# Fitting a helical minibinder to a coiled coil protein

The starting design is a 64-residue minibinder with two helices joined by a loop, and it has no reliably predicted position on its target. That target is a coiled coil domain-containing protein from Pseudomonadota, or possibly one domain of it.

Target sequence: MTDKNAYIEKAKAKIDEWNAEIDKMKAQVDEADADAKIEAQKQLDEAREQRDEAEAKLKELREASDDAWDDMKAGFDKAWDSISGAFDNAMSRFK

Starting design: SDSDKKAIKILLILRVLSAIFKTIIAIVDNVDGGGDDDDAIDEANAAVNDAVDESEKILKKLSS

In silico complex, binder last:
């Protein structure tokens, strides 16, 4: 129970960090050229939709049984390293 | 520098975030499957690589 809650809080904190990036991108979208603005708005809408679904899934995870959690933890442990690496790589490519 | 470069950076970051959220969703959905988590992670890495490649192609085209 305690380990699950701590893990979920870490995931939620990461989503909050990524939400701040989404908000920053929204302001930059308003400054873009008309063609780029249409494509950026489309991607912004998709990111928000996926963010909302991910948050709902984390809520479901909080309510999951301890047996279900053990299965999911291995996947999350593997995924966080890859996800963090992909995000950091993207941010560094276009400082 | 110009607004096109900003737009490409925005699109890249948003596509990376989408891939990340999709991976979280897939891990939760794959509880009863086992092994499917590797597929979700591979798909996310592919999506990031595709986004980077597309961004570099557009930047090269704009500098011609």
């Amino acid at each position: 129970m305690t380990d699950k809650n701590a893990y979920i809080e870490k995931a939620k904190a990461k989503i909050d960090e990524w939400n701040a990036e989404i908000d920053k991108m929204k302001a930059q979208v308003d400054e873009a050229d008309a063609d780029a603005k249409i494509e950026a708005q489309k991607q912004l809408d998709e990111a928000r939709e996926q963010r909302d679904e991910a948050e709902a899934k984390l809520k479901e995870l909080r309510e999951a049984s301890d047996d279900a959690w053990d299965d999911m933890k291995a996947g999350f442990d593997k995924a966080w390293d890859s996800i963090s690496g992909a995000f950091d790589n993207a941010m560094s490519r276009f400082k | 520098s110009d607004s096109d470069k900003k737009a490409i950076k925005i699109l890249l970051i948003l596509r990376v975030l989408s891939a990340i959220f999709k991976t979280i969703i897939a891990i939760v959905d794959n509880v009863d499957g086992g092994g499917d988590d590797d597929d979700a992670i591979d798909e996310a890495n592919a999506a990031v690589n595709d986004a980077v490649d597309e961004s570099e192609k557009i930047l090269k085209k704009l500098s011609s």

All structures are computed, and each outcome comes from comparing predicted interfaces, not from measurement. Every design makes one or more swaps in the reference, the best binder so far.

## 1. S to R at position 63

Swapping S to R at position 63 gives predicted binding equivalent to that of the starting design, which remains the reference. Neither binder can be placed on the target with confidence, so this second-helix residue has no contacts to interpret.

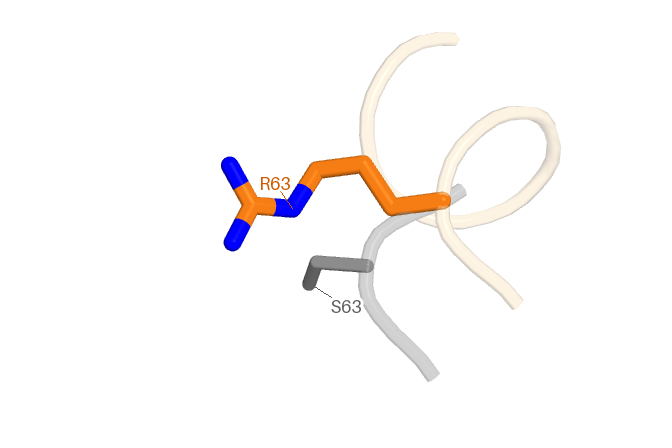
The S to R swap at position 63, with the old side chain gray and the new one orange; target residues, blue in close-ups, are too distant to appear. Throughout, dashed lines are the polar contacts of just the one model drawn; some don't hold up in repeat predictions, and the text doesn't count them.

## 2. Positions 3, 6 and 12

With S to Q at position 3, K to R at position 6 and L to I at position 12, the design is predicted to be about as effective as the reference. These mild first-helix swaps leave its placement unresolved and are not kept.

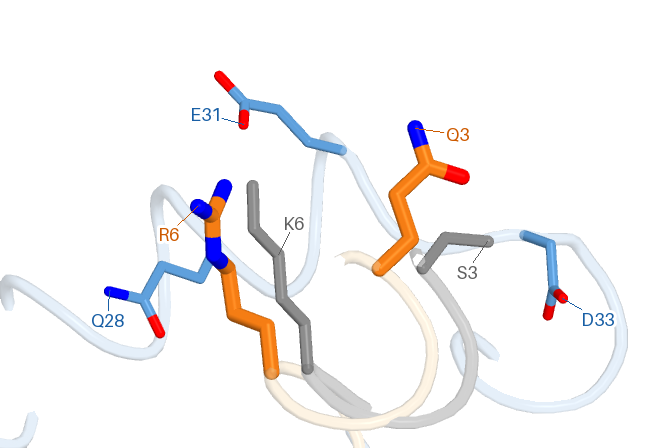
The swaps at positions 3 and 6, with target Q28, E31 and D33.

## 3. Positions 24, 25 and 59

Swapping I to V at position 24, I to L at position 25 and L to M at position 59 is expected to weaken binding, so the reference stays. With neither binder reliably placed, contacts cannot explain the loss.

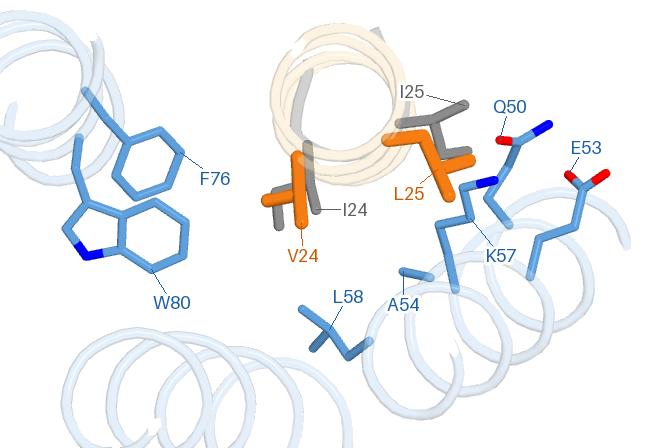
The swaps at positions 24 and 25, with target residues including A54, K57 and W80.

## 4. Positions 10, 18 and 56

This design combines I to T at position 10, S to T at position 18 and E to A at position 56. Its predicted binding is better, and it becomes the reference.

A definite binding arrangement now appears. On the binder's first helix, T10 rests against target M25 and hydrogen-bonds to target Q28, while T18 meets target E46 and Q50. On the second, A56 grazes target F94. The T10 hydroxyl offers a bond that isoleucine's side chain cannot make, and removing a charge beside an aromatic ring may help, but no swap can be credited alone.

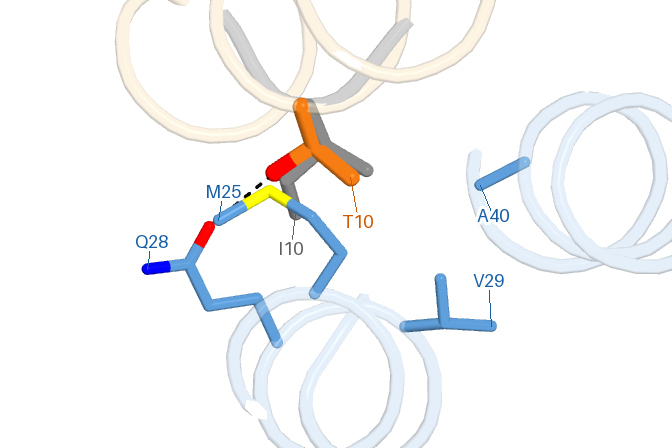
The I to T swap at position 10, with target M25, Q28, V29 and A40.

## 5. S to K at position 3

With S to K at position 3, the design is modelled as an equally effective binder, and the reference stands. Neither side chain keeps a lasting hold on the target, which may be why the added charge matters little.

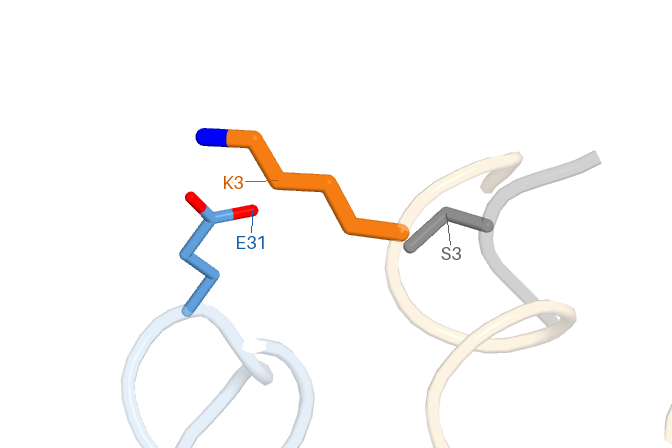
The S to K swap at position 3, with target E31.

## 6. D to L at position 32

The design with D to L at position 32 is expected to bind more tightly and becomes the reference. Late in the first helix, D32 has no consistent partner, whereas L32 lies against target E60 and L61. The gain plausibly comes from covering nonpolar surface and removing a negative charge near a glutamate. Elsewhere, binder D29 gains contact with target K57, and binder V48 leaves target A86.

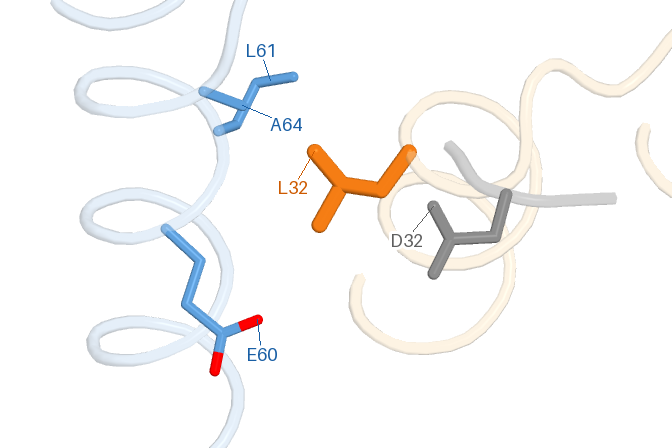
The D to L swap at position 32, with target E60, L61 and A64.

## 7. S to R at position 63

The S to R swap at position 63 returns on the present reference. Predicted binding is equivalent, and the swap is dropped. Serine has no regular partner, and arginine only brushes target K95, whose like charge probably offers little.

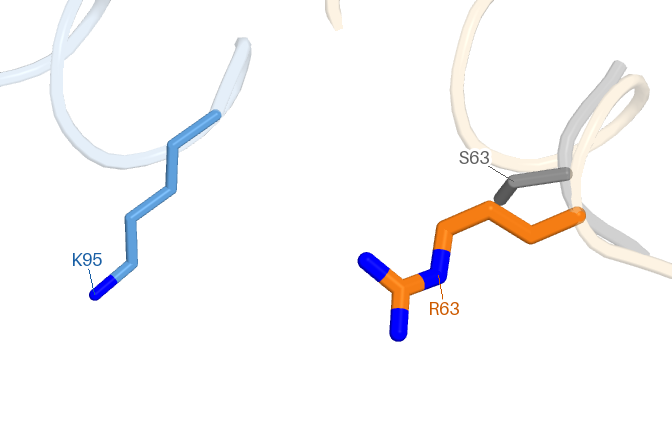
The S to R swap at position 63, with target K95.

## 8. Positions 11 and 18

With L to A at position 11 and T to N at position 18, the design is predicted to match the reference, which stays. Binder A11 retains leucine's contacts with target E39 and Q43 and adds A40; binder N18 retains target E46 and adds A47. Binder D4 also engages target D33 and A36, but binder V52 loses target A90. The gains and losses may cancel.

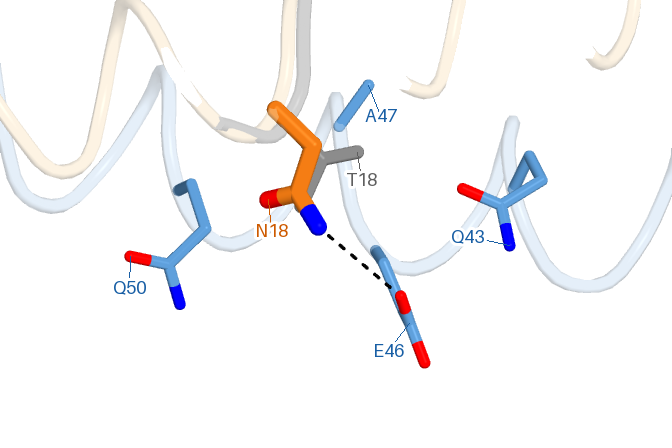
The T to N swap at position 18, with target Q43, E46, A47 and Q50.

## 9. Positions 7, 9 and 31

Swapping A to D at position 7, K to R at position 9 and V to I at position 31 is expected to tighten binding. All three are carried forward.

Binder V31 meets only target M72, while the larger I31 also reaches L61 and F76, perhaps filling this nonpolar patch better. Where binder A7 skims target A36, D7 sits against A32 and A36 and hydrogen-bonds to the backbone of target D33, despite their like charges. Binder R9 preserves lysine's packing and backbone hydrogen bond with target F94. Binder S3 gains a hydrogen bond to target D33, and binder K6 a salt bridge to target E31. These contributions cannot be separated.

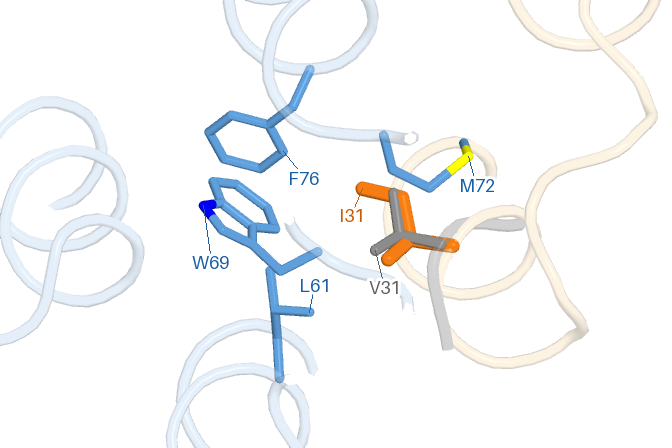
The V to I swap at position 31, with target L61, W69, M72 and F76.

## 10. F to D at position 21

This design swaps F to D at position 21. Its predicted binding is far worse, and the reference stays. Midway along the first helix, F21 nestles among target I15, W18, I22, Q50, R51 and A54; with aspartate, the binder no longer has a dependable placement. A short, charged side chain probably leaves this largely nonpolar pocket unfilled and is costly to bury.

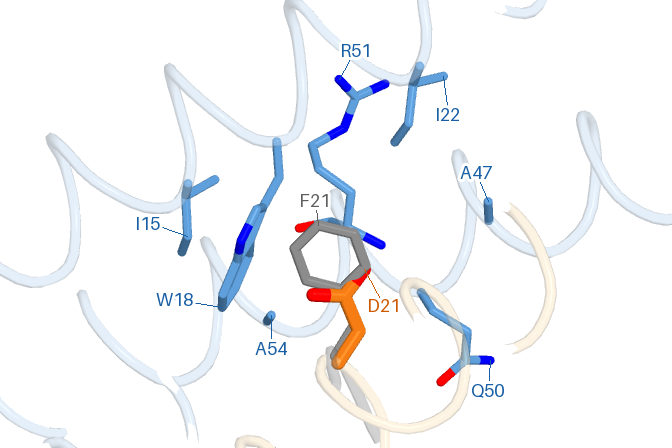
The F to D swap at position 21, with target residues including W18, I22 and A54.

## 11. K to S at position 6

With K to S at position 6, the design is predicted to be equally effective and is not adopted. Serine gives up the salt bridge to target E31 for a glancing contact with Q28, and binder R15 loses its bridge to target E39. Both pairs seem dispensable, as salt bridges competing with water often are.

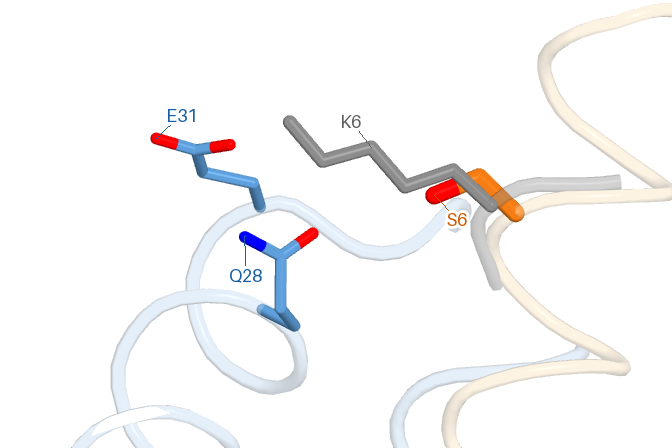
The K to S swap at position 6, with target Q28 and E31.

## 12. Positions 10 and 11

The design with T to I at position 10 and L to I at position 11 is expected to bind as well as the reference, which stays. Binder I10 still meets target M25 and Q28, so threonine appears inessential at this stage. Binder I11 keeps target E39 and A40 but loses Q43. Binder L17 gains target I22, while binder N45 loses target A79.

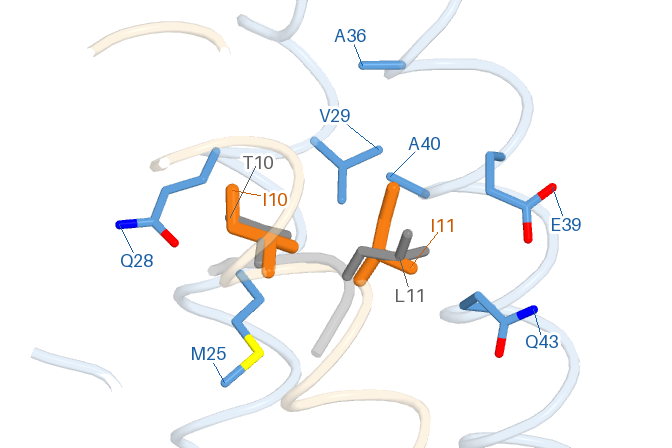
The swaps at positions 10 and 11, with target residues including M25, Q28, E39 and A40.

## 13. D to E at position 29

Swapping D to E at position 29 gives equivalent computed binding, so aspartate remains. Either acid lies against target K57 and forms a salt bridge with it. The longer glutamate also approaches the negative charge of target E53, at no evident net cost.

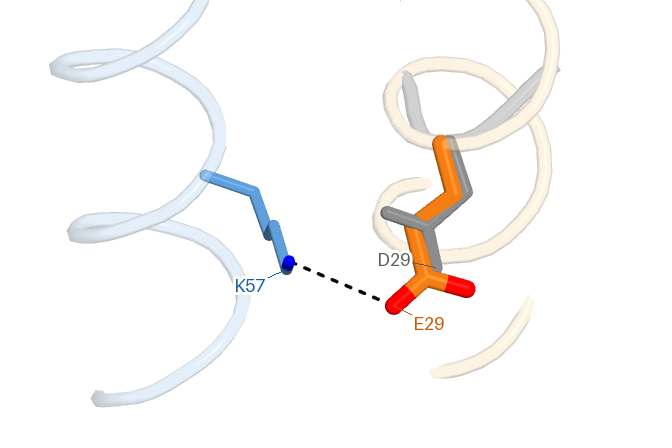
The D to E swap at position 29, with target K57.

## 14. I to V at position 24

With I to V at position 24, the design is modelled as equally effective, and the reference stands. Valine keeps target A54 and W80 but no longer reaches I15, and the bridge from binder R15 to target E39 disappears. The remaining nonpolar contact apparently suffices.

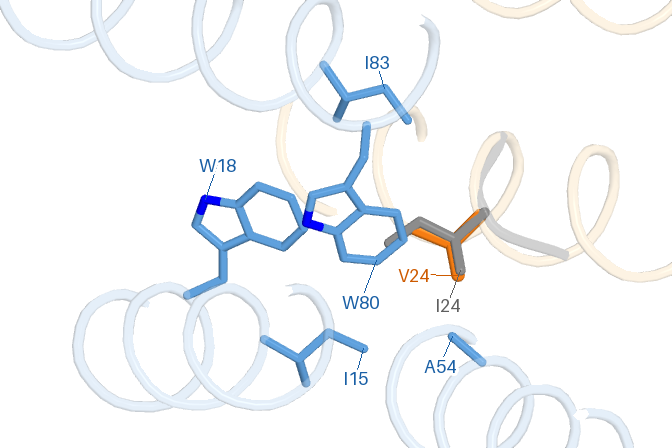
The I to V swap at position 24, with target I15, W18, A54, W80 and I83.

## 15. Positions 2 and 11

The design with D to P at position 2 and L to I at position 11 is expected to bind more tightly and becomes the reference. The contacts do not explain why. Neither residue at position 2 holds the target, binder I11 keeps target E39 and A40 but loses Q43, and binder L12 loses target F94. Proline may suit the start of the helix, but it is not tested alone.

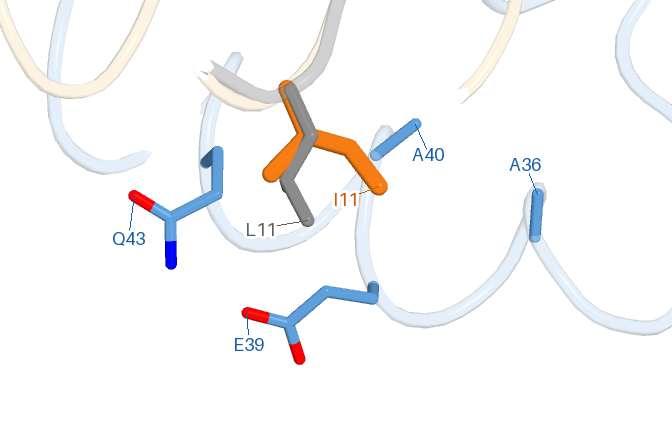
The L to I swap at position 11, with target A36, E39, A40 and Q43.

## 16. Positions 36 and 45

This design pairs D to N at position 36 with N to V at position 45. Its predicted binding is better, and both swaps are kept. Loop position 36 has no stable target partner before or after, and position 45 stays in faint contact with target A79, S82 and I83. Valine may suit that mostly nonpolar patch, but the contacts reveal no cause.

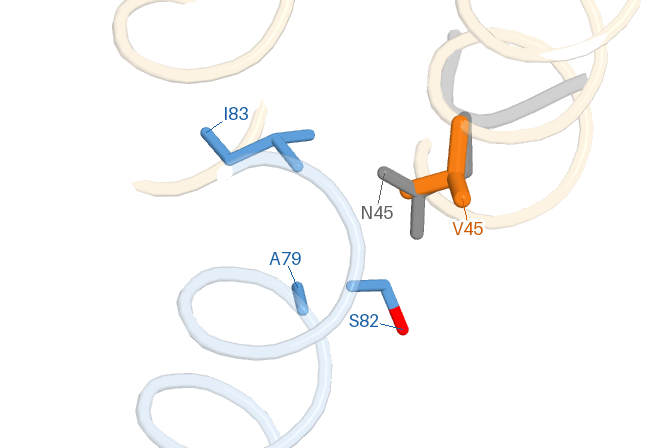
The N to V swap at position 45, with target A79, S82 and I83.

## 17. Positions 10, 27 and 29

With T to W at position 10, I to W at position 27 and D to E at position 29, the design is predicted to be a far weaker binder and is discarded.

Binder W10 still meets target M25 and Q28, while W27 keeps target F76 and trades A79 for L61 and W69. Binder V16, L17 and V48 gain contacts, but S3, K6 and D7 lose their polar links to target E31 and D33. Binder E29 behaves as in design 13, where it is neutral, so crowding by one or both tryptophans is the likelier cause.

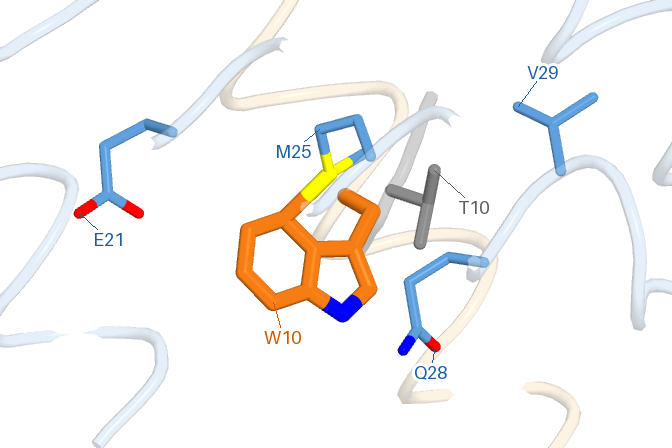
The T to W swap at position 10, with target E21, M25, Q28 and V29.

## What the target asks of a binder

Design 16 is the best overall, with predicted binding far better than at the start and a confidently modelled interface.

Final design: SPSDKKDIRTILILRVLTAIFKTIIAIVDNILGGGNDDDAIDEAVAAVNDAVDESAKILKKLSS

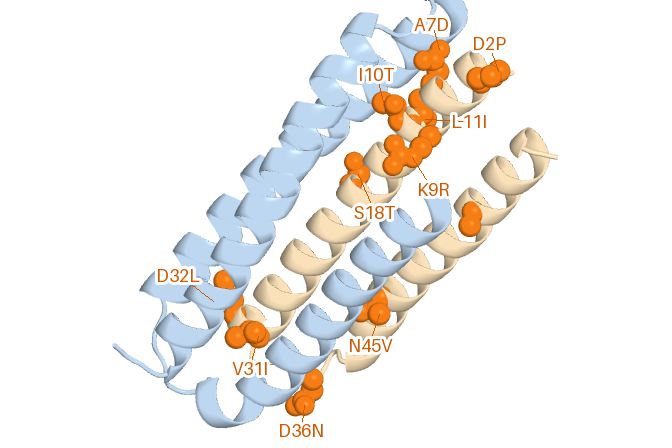
The final complex, with the target pale blue, the binder pale orange and side chains that differ from the start as orange spheres.

The predictions favor a nonpolar stripe along the binder's first helix, which carries most of the interface. At its center, aromatic F21 sits by target W18 and I22, flanked by binder I13, L14, L17, I20, I24, I25, I27 and V28. Toward the helix end, leucine is preferred to aspartate at position 32, and binder I31 meets target L61, W69, M72 and F76. The second helix adds a smaller patch, with A56 and L59 against target F94.

The edges appear more tolerant. Either acid at position 29 pairs with target K57, position 10 accepts threonine or isoleucine, and the salt bridges of binder K6 and R15 seem optional. The predictions favor keeping the ring at position 21 and moderately sized side chains at positions 10 and 27, avoiding an acid in the central pocket and the paired tryptophans on either side.